Researcher: One tyrosine stands out on this target, on a helical surface with glutamates close by. The target is the molecular chaperone Skp, from Bacteroidota, and the binder is a minibinder of 89 residues.
Target sequence: MPLMVFSQDLKVGYIDAEQIMMAMPEIADIEKQMSEYNAQNTKYLQEMEAEIQKEEAKYKEMEATATATMKADQEAKIQTLYQRYQTTVRTIQQDAQQKQASLLKPVQERVVKAIESVGSKNNYLFILDKNTMIYKSAKTVDVTALVKKELNIK
Starting binder sequence: MTKRYELRKFDKRYIFEVENDGEYDDPFRIDRVLVLDDPNGGRSSVTDIDEDEQRFLQFLYRLLRSSGVDADDAIMRALRVLAYLRRSQ

Predicted complex (target, then binder):
């Protein structure tokens, strides 16, 4: 009775997907676009802060001599300005998150496609994110360099 | 490392204790907020900062820092906005 031998080269790879993303050439331009976007928003907030500081200076000047009614009116004005400022910051926060996600999405898609191509071309059973692994043996293969080559990045 | 920031909101003084865990300049964290009505007395109240408030403060801080505002000034501006928005004020 002949011996049946199953020989399977089960290739398991791992990758640092975050390292690949950060090495993508698009990242520098995305960071620049986000920086310019945030600079525009900061300038707008500075204008709102200047108005608040002006009204706070008025409150300080009137504090000792103004009637209770006059002080209460000025306090309400300052309170309203801070409420507008906070609403503006929250809107900026939401818009900044959406802008960054939109800019990163096509880059993420390119990385995923490169991982899939490397896996298919080299007969990997799995390519796992390094961050999901508790343990890996020396038998697992770091494919980060192969994926960088596929993407033509260093 | 804990720093104390003092703010004036009209007739009241507020003391904030802000802890930076020391790993990086951004983001900062606020462990607790001390509100003192009398600077020579004890605390008037101690309140926690919720996660939404933390995210707001951290975002505003990072935004101000990105424009060149120094760290202490950025923290003070963010805390002032918080003081005006809290209902228990």
């Amino acid at each position: 009775m002949p011996l049946m031998v199953f020989s399977q080269d089960l290739k398991v790879g791992y990758i640092d997907a975050e390292q690949i993303m950060m090495a993508m050439p698009e990242i520098a331009d995305i960071e620049k676009q986000m920086s310019e976007y945030n600079a525009q928003n900061t300038k707008y907030l500075q204008e709102m802060e200047a108005e608040i500081q002006k009204e706070e200076a008025k409150y300080k000047e009137m504090e000792a001599t103004a009637t209770a009614t006059m002080k209460a009116d000025q306090e309400a004005k300052i309170q309203t300005l801070y409420q507008r400022y906070q609403t503006t910051v929250r809107t900026i926060q939401q818009d900044a998150q959406q802008k960054q996600a939109s800019l990163l999405k096509p880059v993420q898609e390119r990385v995923v496609k490169a991982i899939e191509s490397v896996g298919s071309k080299n007969n990997y059973l799995f390519i796992l994110d390094k961050n999901t692994m508790i343990y890996k043996s020396a038998k697992t293969v770091d494919v980060t360099a192969l994926v960088k080559k596929e993407l033509n990045i260093k | 490392m804990t720093k104390r920031y003092e703010l004036r909101k009209f007739d009241k003084r507020y003391i904030f204790e802000v802890e930076n865990d020391g790993e990086y300049d951004d983001p900062f964290r606020i462990d607790r907020v001390l509100v003192l009505d009398d600077p020579n007395g004890g605390r008037s109240s101690v309140t926690d900062i919720d996660e939404d408030e933390q995210r707001f403060l951290q975002f505003l801080y990072r935004l101000l820092r990105s424009s060149g505002v120094d760290a202490d000034d950025a923290i003070m501006r963010a805390l002032r906005v918080l003081a005006y928005l809290r209902r228990s004020q």
What meets that tyrosine?

Modeller: It is the target's Tyr59, and the binder's Phe10, in a loop, packs on it and on Glu75 and Ile78. The binder's first helix lays Phe56, Phe59, Leu60 and Leu63 along the target, and its second helix brings Arg77 to Glu49 in a salt bridge. These structures, and every binding outcome we discuss, are computed from modelled complexes, not measured. The starting design is our first template.

Researcher: The first step touches that loop and the second helix. Is F10Y+R77F a gain-of-affinity substitution pair?

Modeller: No, it is predicted to reduce affinity by a large margin, so the template stays. Phe10 packs on target Tyr59, Glu75 and Ile78, and Arg77 pairs with Glu49. For the variant, the model settles on no placement reliable enough to read new contacts. Phe77 has no charge to offer Glu49, which may contribute, but the two substitutions can't be separated.

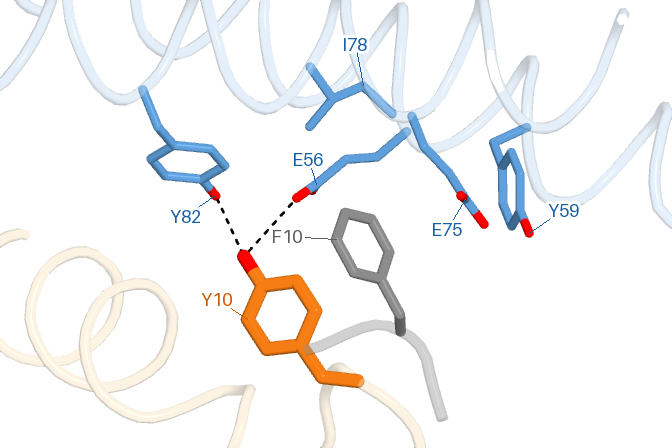
F10Y in close-up, with the old side chain gray, the new one orange and target residues Glu56, Tyr59, Glu75, Ile78 and Tyr82 blue. These views use one predicted model apiece and draw its polar contacts as dashes; only those that persist from model to model count as bonds in the text.

Researcher: Next is R80K+Y84G, both on the second helix. Is this variant predicted to bind the target more strongly?

Modeller: Yes, it is predicted to bind more strongly, and it becomes the template. On paper it gives contacts away. Arg80 packs on target Tyr82, while Lys80 only grazes it. Tyr84 packs on Ile78, Gln79 and Tyr82 and hydrogen-bonds to Gln79 through its backbone; Gly84, with no side chain, keeps only slight contact with Gln79 and Tyr82. Elsewhere, binder Lys9 gains a salt bridge with Glu56 and a hydrogen bond to Tyr82, and Ser67 gains one to Thr42, although Arg8 loses its salt bridge with Glu63. The new polar contacts may outweigh the lost packing.

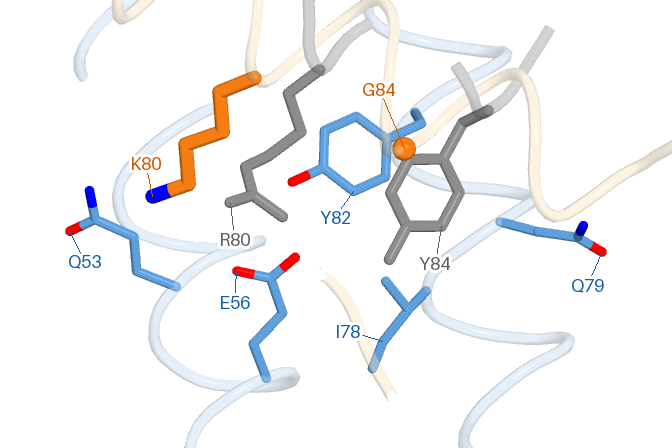
Y84G and R80K in close-up, with target residues Gln53, Glu56, Ile78, Gln79 and Tyr82.

Researcher: On that template, take K9V+F10L+S67T: a strand, the loop and the first helix. Is predicted binding lower or higher afterwards?

Modeller: Higher, by prediction, and this variant becomes the template. Lys9 gives up its salt bridge with Glu56 and hydrogen bond to Tyr82, and Val9 packs on Tyr82 instead. Leu10 keeps Phe10's contacts with Tyr59, Glu75 and Ile78 and adds Glu56. Thr67 loses Ser67's hydrogen bond to Thr42 but packs on both Asn38 and Thr42. Lys80 now forms the salt bridge with Glu56. So that charge pairing survives while nonpolar packing grows, a plausible reason for the gain, though no single substitution can claim it.

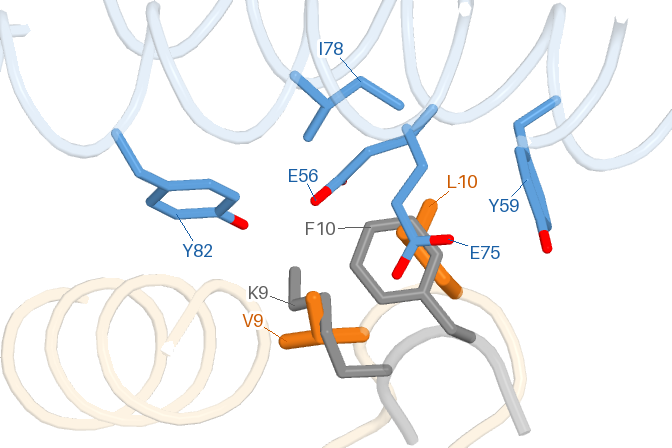
F10L and K9V in close-up, with target residues Glu56, Tyr59, Glu75, Ile78 and Tyr82.

Researcher: Now R32K+P39R, on a strand and in a loop, both away from the target. Is it affinity-enhancing, affinity-reducing or neutral?

Modeller: Neutral, by prediction, so the template is unchanged. Residue 32 has no steady target contact as arginine or as lysine. Pro39 has none either, whereas Arg39 forms a salt bridge with target Glu63. At the same time Val9 stops packing on Tyr82, and that loss may offset the new charge pair.

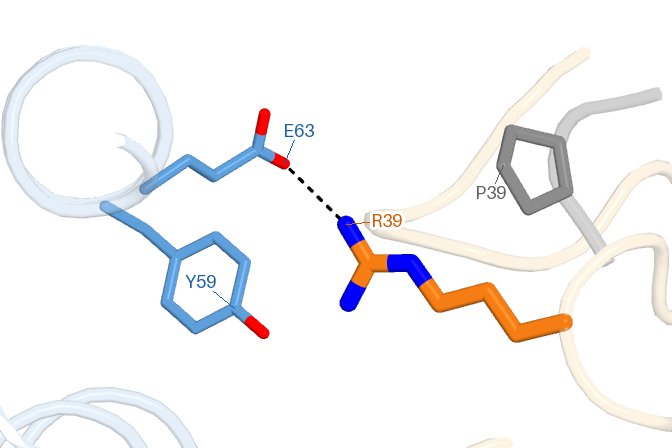
P39R in close-up, with the old binder laid onto the new pose and target residues Tyr59 and Glu63.

Researcher: P39R returns, this time with F56L on the first helix. In your view, is P39R+F56L a gain or a loss for binding?

Modeller: A loss, according to the prediction, and the template stays. Phe56 packs on target Gln86 and Val89; Leu56 keeps only Val89. Arg39 finds no steady partner this time. Val9 loses Tyr82, Leu10 loses Glu56 and Thr67 loses Asn38. Leucine is smaller than phenylalanine and has no aromatic ring, which may explain the lost reach to Gln86.

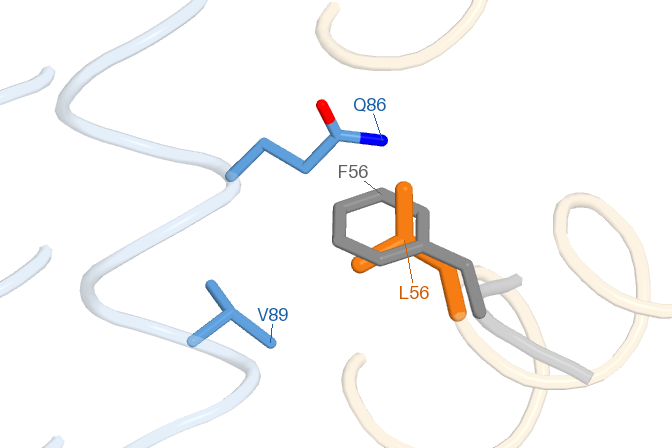
F56L in close-up, with target residues Gln86 and Val89.

Researcher: I'm deciding whether to order R8Q+P39R+S88N, which touches a strand, the loop and the second helix. Does it bind better or worse than the template?

Modeller: Neither; predicted binding is about the same, and the template is kept. Residue 8 has no steady contact before or after. Arg39 just brushes Glu75. Ser88 packs on target Gln79 and hydrogen-bonds to it through its backbone; Asn88 also packs there and keeps a hydrogen bond. With so little changed at the interface, a flat result is unsurprising.

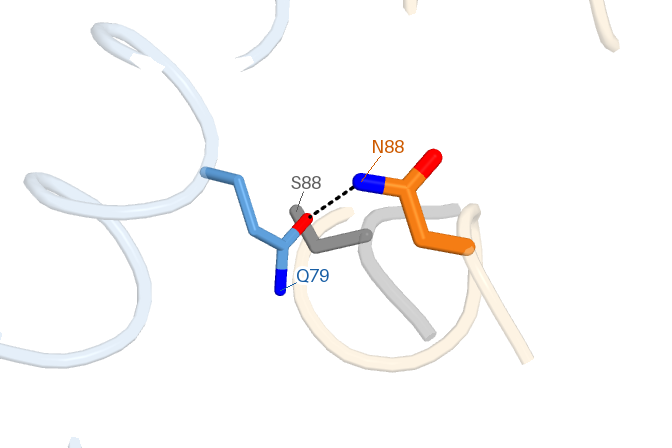
S88N in close-up, with target residue Gln79.

Researcher: F56L comes back with L60H, one helical turn along. Is F56L+L60H a gain-of-affinity pair?

Modeller: No, predicted affinity falls, and the template stands. Yet the contacts look fuller. Leu56 packs on Gln86, Val89 and also Arg90. Leu60 packs on Tyr85, while His60 packs on Tyr85 and Val89 and hydrogen-bonds to Tyr85. Val81 gains Gln86, and the only listed loss is Thr67's packing on Asn38. The contacts don't account for the drop; placing polar histidine where leucine sits may be part of it.

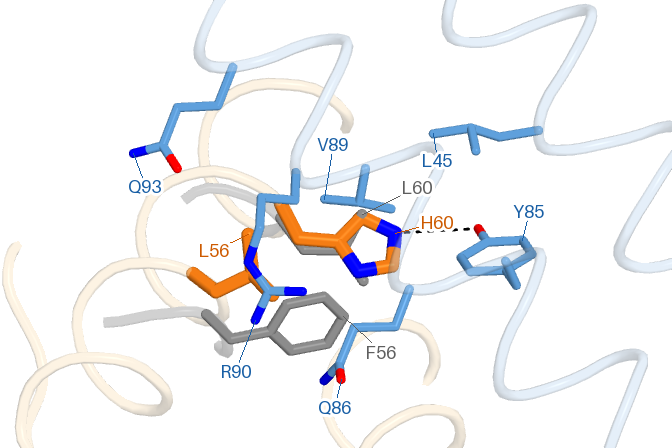
F56L and L60H in close-up, with target residues Leu45, Tyr85, Gln86, Val89, Arg90 and Gln93.

Researcher: Then D21I+R87Y+S88N, one loop position and two near the end of the second helix. Is it predicted to bind more strongly?

Modeller: No, it is predicted to be comparable, so the template doesn't move. Residue 21 has no steady contact either way. Arg87 forms a salt bridge with target Glu75; Tyr87 gives that up but packs on the same residue. Asn88 makes only light contact with Glu75 and Gln79. Gly84 gains a backbone hydrogen bond to Gln79, Val9 loses Tyr82, and Asp11 comes near Glu75, two negative charges together. Tyr87's packing may partly replace the lost charge pair.

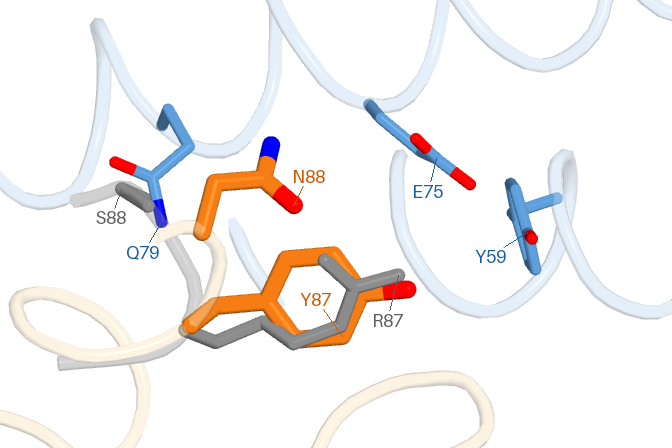
R87Y and S88N in close-up, with target residues Tyr59, Glu75 and Gln79.

Researcher: P39R+L60H pairs the loop with the first helix. Is predicted binding lower or higher?

Modeller: Lower, and by a large margin in the prediction; the template remains. Arg39 gains a salt bridge with target Glu75. His60 again keeps Leu60's packing on Tyr85, adding Val89 and a hydrogen bond to Tyr85. Only Val9's packing on Tyr82 disappears, and that also happens in two neutral variants. The contacts leave the size of this loss unexplained. P39R is neutral in other company, so suspicion falls on L60H.

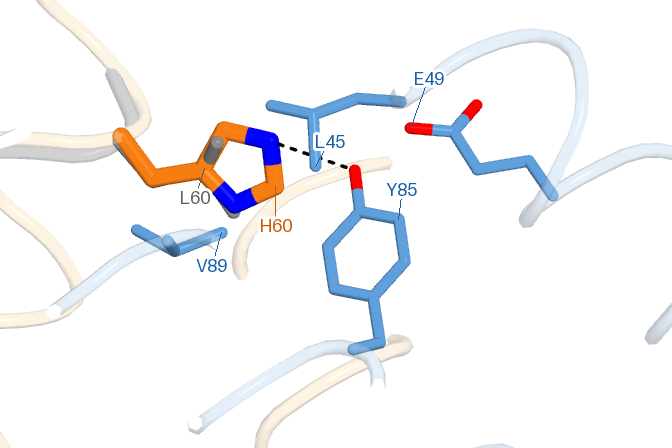
L60H in close-up, with target residues Leu45, Glu49, Tyr85 and Val89.

Researcher: How would you classify S66V+V81F, one substitution on each helix?

Modeller: Affinity-reducing, strongly so by prediction, and the template holds. Residue 66 merely grazes target Asn38 as serine or valine. Val81 packs on Tyr85, and Phe81 packs on both Tyr85 and Gln86. The contact list therefore gives no reason for the fall. Phenylalanine is much bulkier than valine, so crowding is possible, but the pair can't be split.

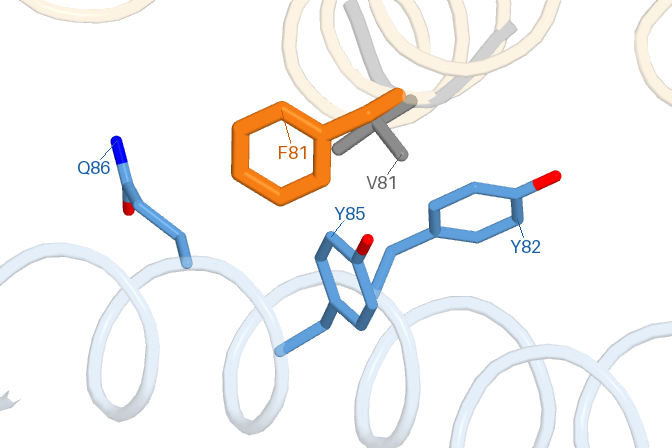
V81F in close-up, with target residues Tyr82, Tyr85 and Gln86.

Researcher: And L63Y+T67H, neighbours on the first helix: a gain or a loss, in your view?

Modeller: Seemingly a large loss, as predicted, so the template is retained. Leu63 packs on target Asn38 and Thr42. Tyr63 keeps both, adds Leu45 and Ile92, and its side chain hydrogen-bonds to the backbone of Asn38. His67 packs on Asn38 and Thr42, just as Thr67 does. More contact accompanies weaker predicted binding here, and the contacts don't say why. Both newcomers are larger, which may strain the fit.

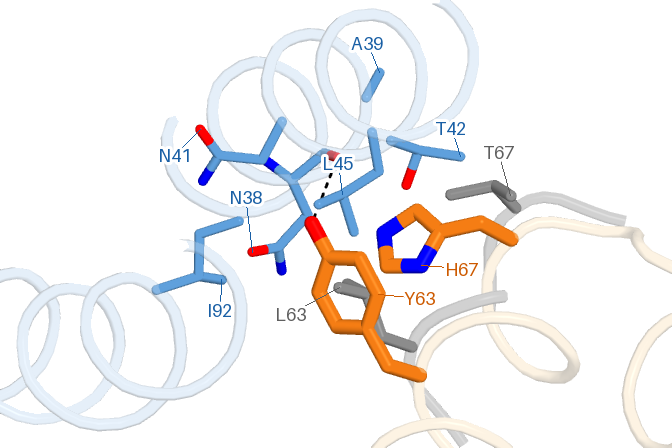
L63Y and T67H in close-up, with target residues Asn38, Ala39, Asn41, Thr42, Leu45 and Ile92.

Researcher: Should I order F59W+L60F+R87P, two changes on the first helix and one on the second? Is it better or worse than the template?

Modeller: Worse; predicted binding drops sharply, and the template stays. Phe59 packs on target Val89, Ile92 and Gln93, but Trp59 keeps only Gln93. Phe60 trades Tyr85 for Leu45 and Val89. Pro87 can't carry Arg87's charge to Glu75 and makes only slight contact with Gln79. Leu10 also loses Glu56, and Ser88 its packing on Gln79. Lost nonpolar packing around residue 59 is a likely contributor, though three substitutions share the result.

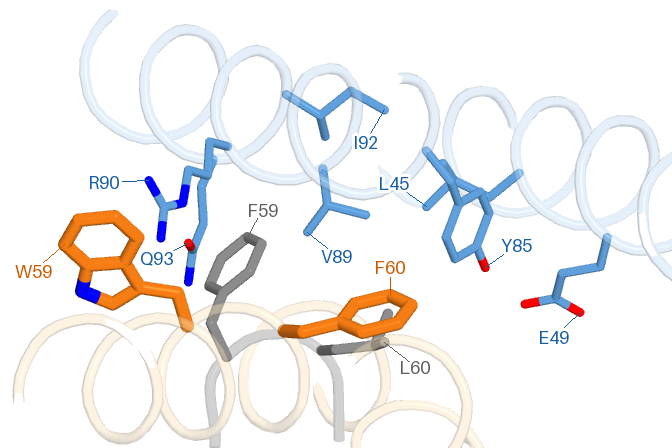
F59W and L60F in close-up, with target residues Leu45, Glu49, Tyr85, Val89, Arg90, Ile92 and Gln93.

Researcher: Is D11P+L85K, in the loop and on the second helix, a gain-of-affinity pair?

Modeller: No, it is predicted to reduce affinity greatly, and the template is untouched. Leu85 packs on target Tyr82, Gln83 and Gln86; Lys85 keeps only Gln86 and sits near Arg90, positive beside positive. That repulsion is a reasonable suspect. Pro11 makes light contact with Tyr59 and Glu75, where Asp11 touches only Tyr59. Leu10 swaps Glu56 for Lys60, Thr67 loses Asn38, and Ser88 gains a hydrogen bond to Gln79.

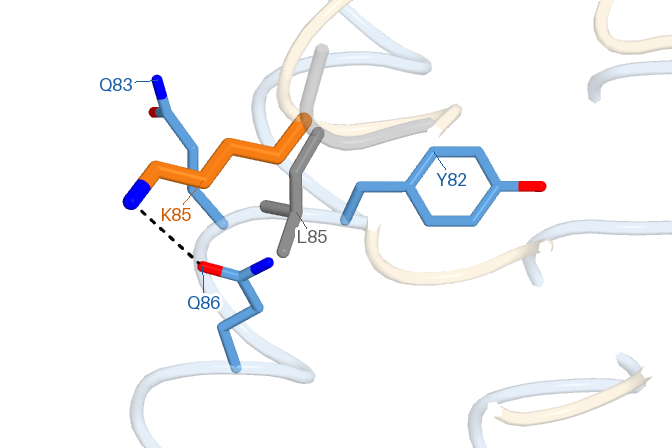
L85K in close-up, with target residues Tyr82, Gln83 and Gln86.

Researcher: F56L appears once more, with R77W on the second helix. Is F56L+R77W predicted to bind more strongly?

Modeller: No, it is predicted to bind more weakly, and the template carries on. Leu56 again keeps Val89 and loses Gln86. Arg77's salt bridge with target Glu49 gives way to Trp77, which hydrogen-bonds to and packs on Glu49 and Tyr85. Thr67 loses Asn38. Tryptophan is neutral, so the charge pairing with Glu49 is gone, and the new contacts may not repay it.

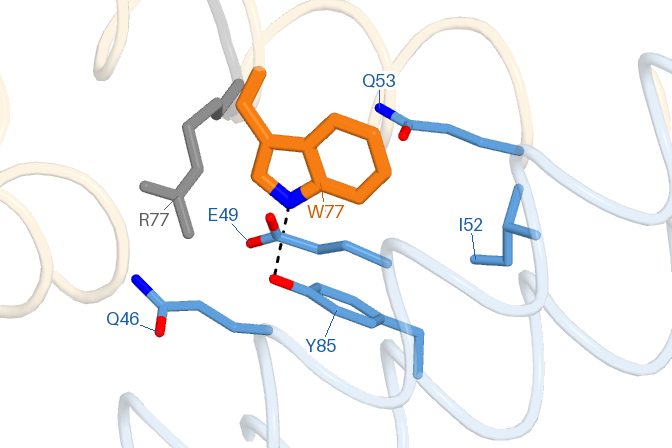
R77W in close-up, with target residues Gln46, Glu49, Ile52, Gln53 and Tyr85.

Researcher: Take L10R+L60I+V81Y, spanning the loop and both helices. Is predicted binding lower or higher?

Modeller: Much lower, by prediction, so the template stays put. Arg10 gains salt bridges with target Glu56 and Glu75 and still packs on Tyr59 and Ile78. Ile60 packs on Tyr85 and Val89, and Tyr81 adds Glu49 and Tyr82 to Val81's contact with Tyr85, including a hydrogen bond to Glu49. Phe56 also gains Tyr85. Against that, Val9 loses Tyr82, and Leu63 and Thr67 both lose Asn38. The added polar contacts may not make up for packing lost elsewhere.

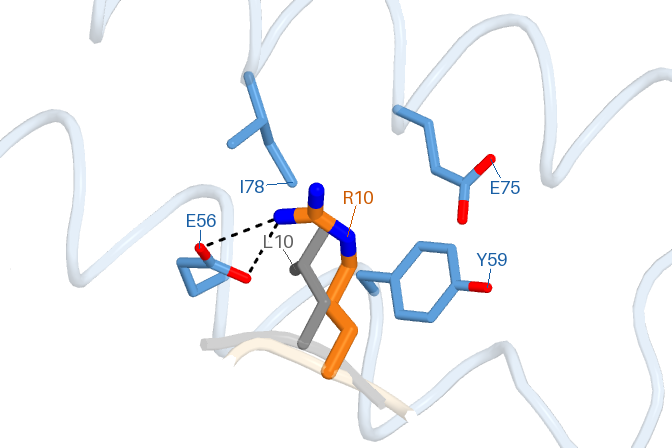
L10R in close-up, with target residues Glu56, Tyr59, Glu75 and Ile78.

Researcher: And V9A+L63E, on the strand and the first helix: enhancing, reducing or neutral?

Modeller: Affinity-reducing, and strongly, in the prediction; the template is kept. Ala9 is too short to hold Val9's packing on target Tyr82. Glu63 hydrogen-bonds to Thr42 but no longer packs on Asn38 or Thr42, and Thr67 loses both residues too. Phe56 gains Tyr85 and Val81 gains Tyr82. A charged side chain in leucine's nonpolar place is a likely problem, though V9A may share the blame.

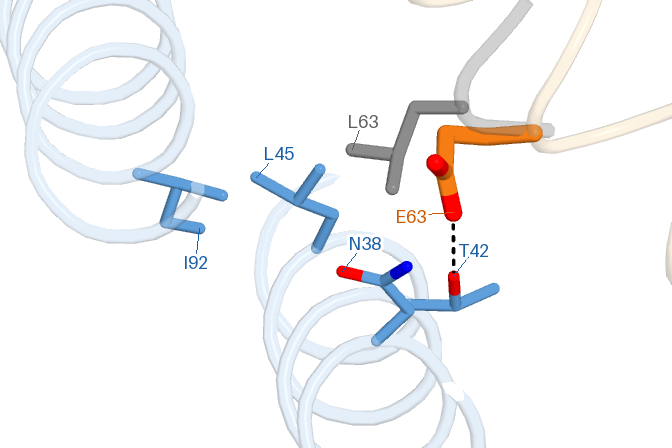
L63E in close-up, with target residues Asn38, Thr42, Leu45 and Ile92.

Researcher: That is the last step. Which design stands as the best?

Modeller: The template set by K9V+F10L+S67T, which also carries R80K+Y84G. It is predicted to bind far better than the starting design.
Final binder sequence: MTKRYELRVLDKRYIFEVENDGEYDDPFRIDRVLVLDDPNGGRSSVTDIDEDEQRFLQFLYRLLRSTGVDADDAIMRALKVLAGLRRSQ

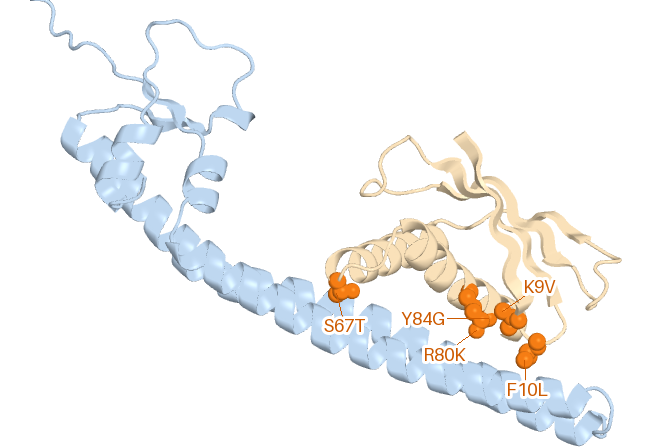
The whole final complex, with the target pale blue, the binder pale orange and the side chains that differ from the start shown as orange spheres.

Researcher: What does this target want from a binder, then?

Modeller: The predictions favor a nonpolar face edged with positive charge. On the first helix, Phe56, Phe59, Leu60 and Leu63 carry the packing. F56L sits in a weaker variant each time it appears, and since P39R is otherwise neutral, F56L is the likely cause in at least one. Histidine, phenylalanine and isoleucine at 60, and tyrosine and glutamate at 63, appear only in losing combinations. Thr67 suits Asn38 and Thr42.

In the loop, Leu10 fits around Tyr59 and Ile78. On the second helix, compact Val81 faces Tyr85, and Leu85 covers Tyr82, Gln83 and Gln86; a lysine at 85 is best avoided so near Arg90.

For charge, Arg77 answers Glu49 and Lys80 answers Glu56. Arg87 pairs with Glu75, yet R87Y is tolerated, so that bridge looks dispensable. Positions 8, 32, 39 and 88 also tolerate the changes tried. Most losses come from combined substitutions, so these are leanings, not proofs. The broader caution is that extra contacts, even hydrogen bonds and salt bridges, often accompany weaker predicted binding here.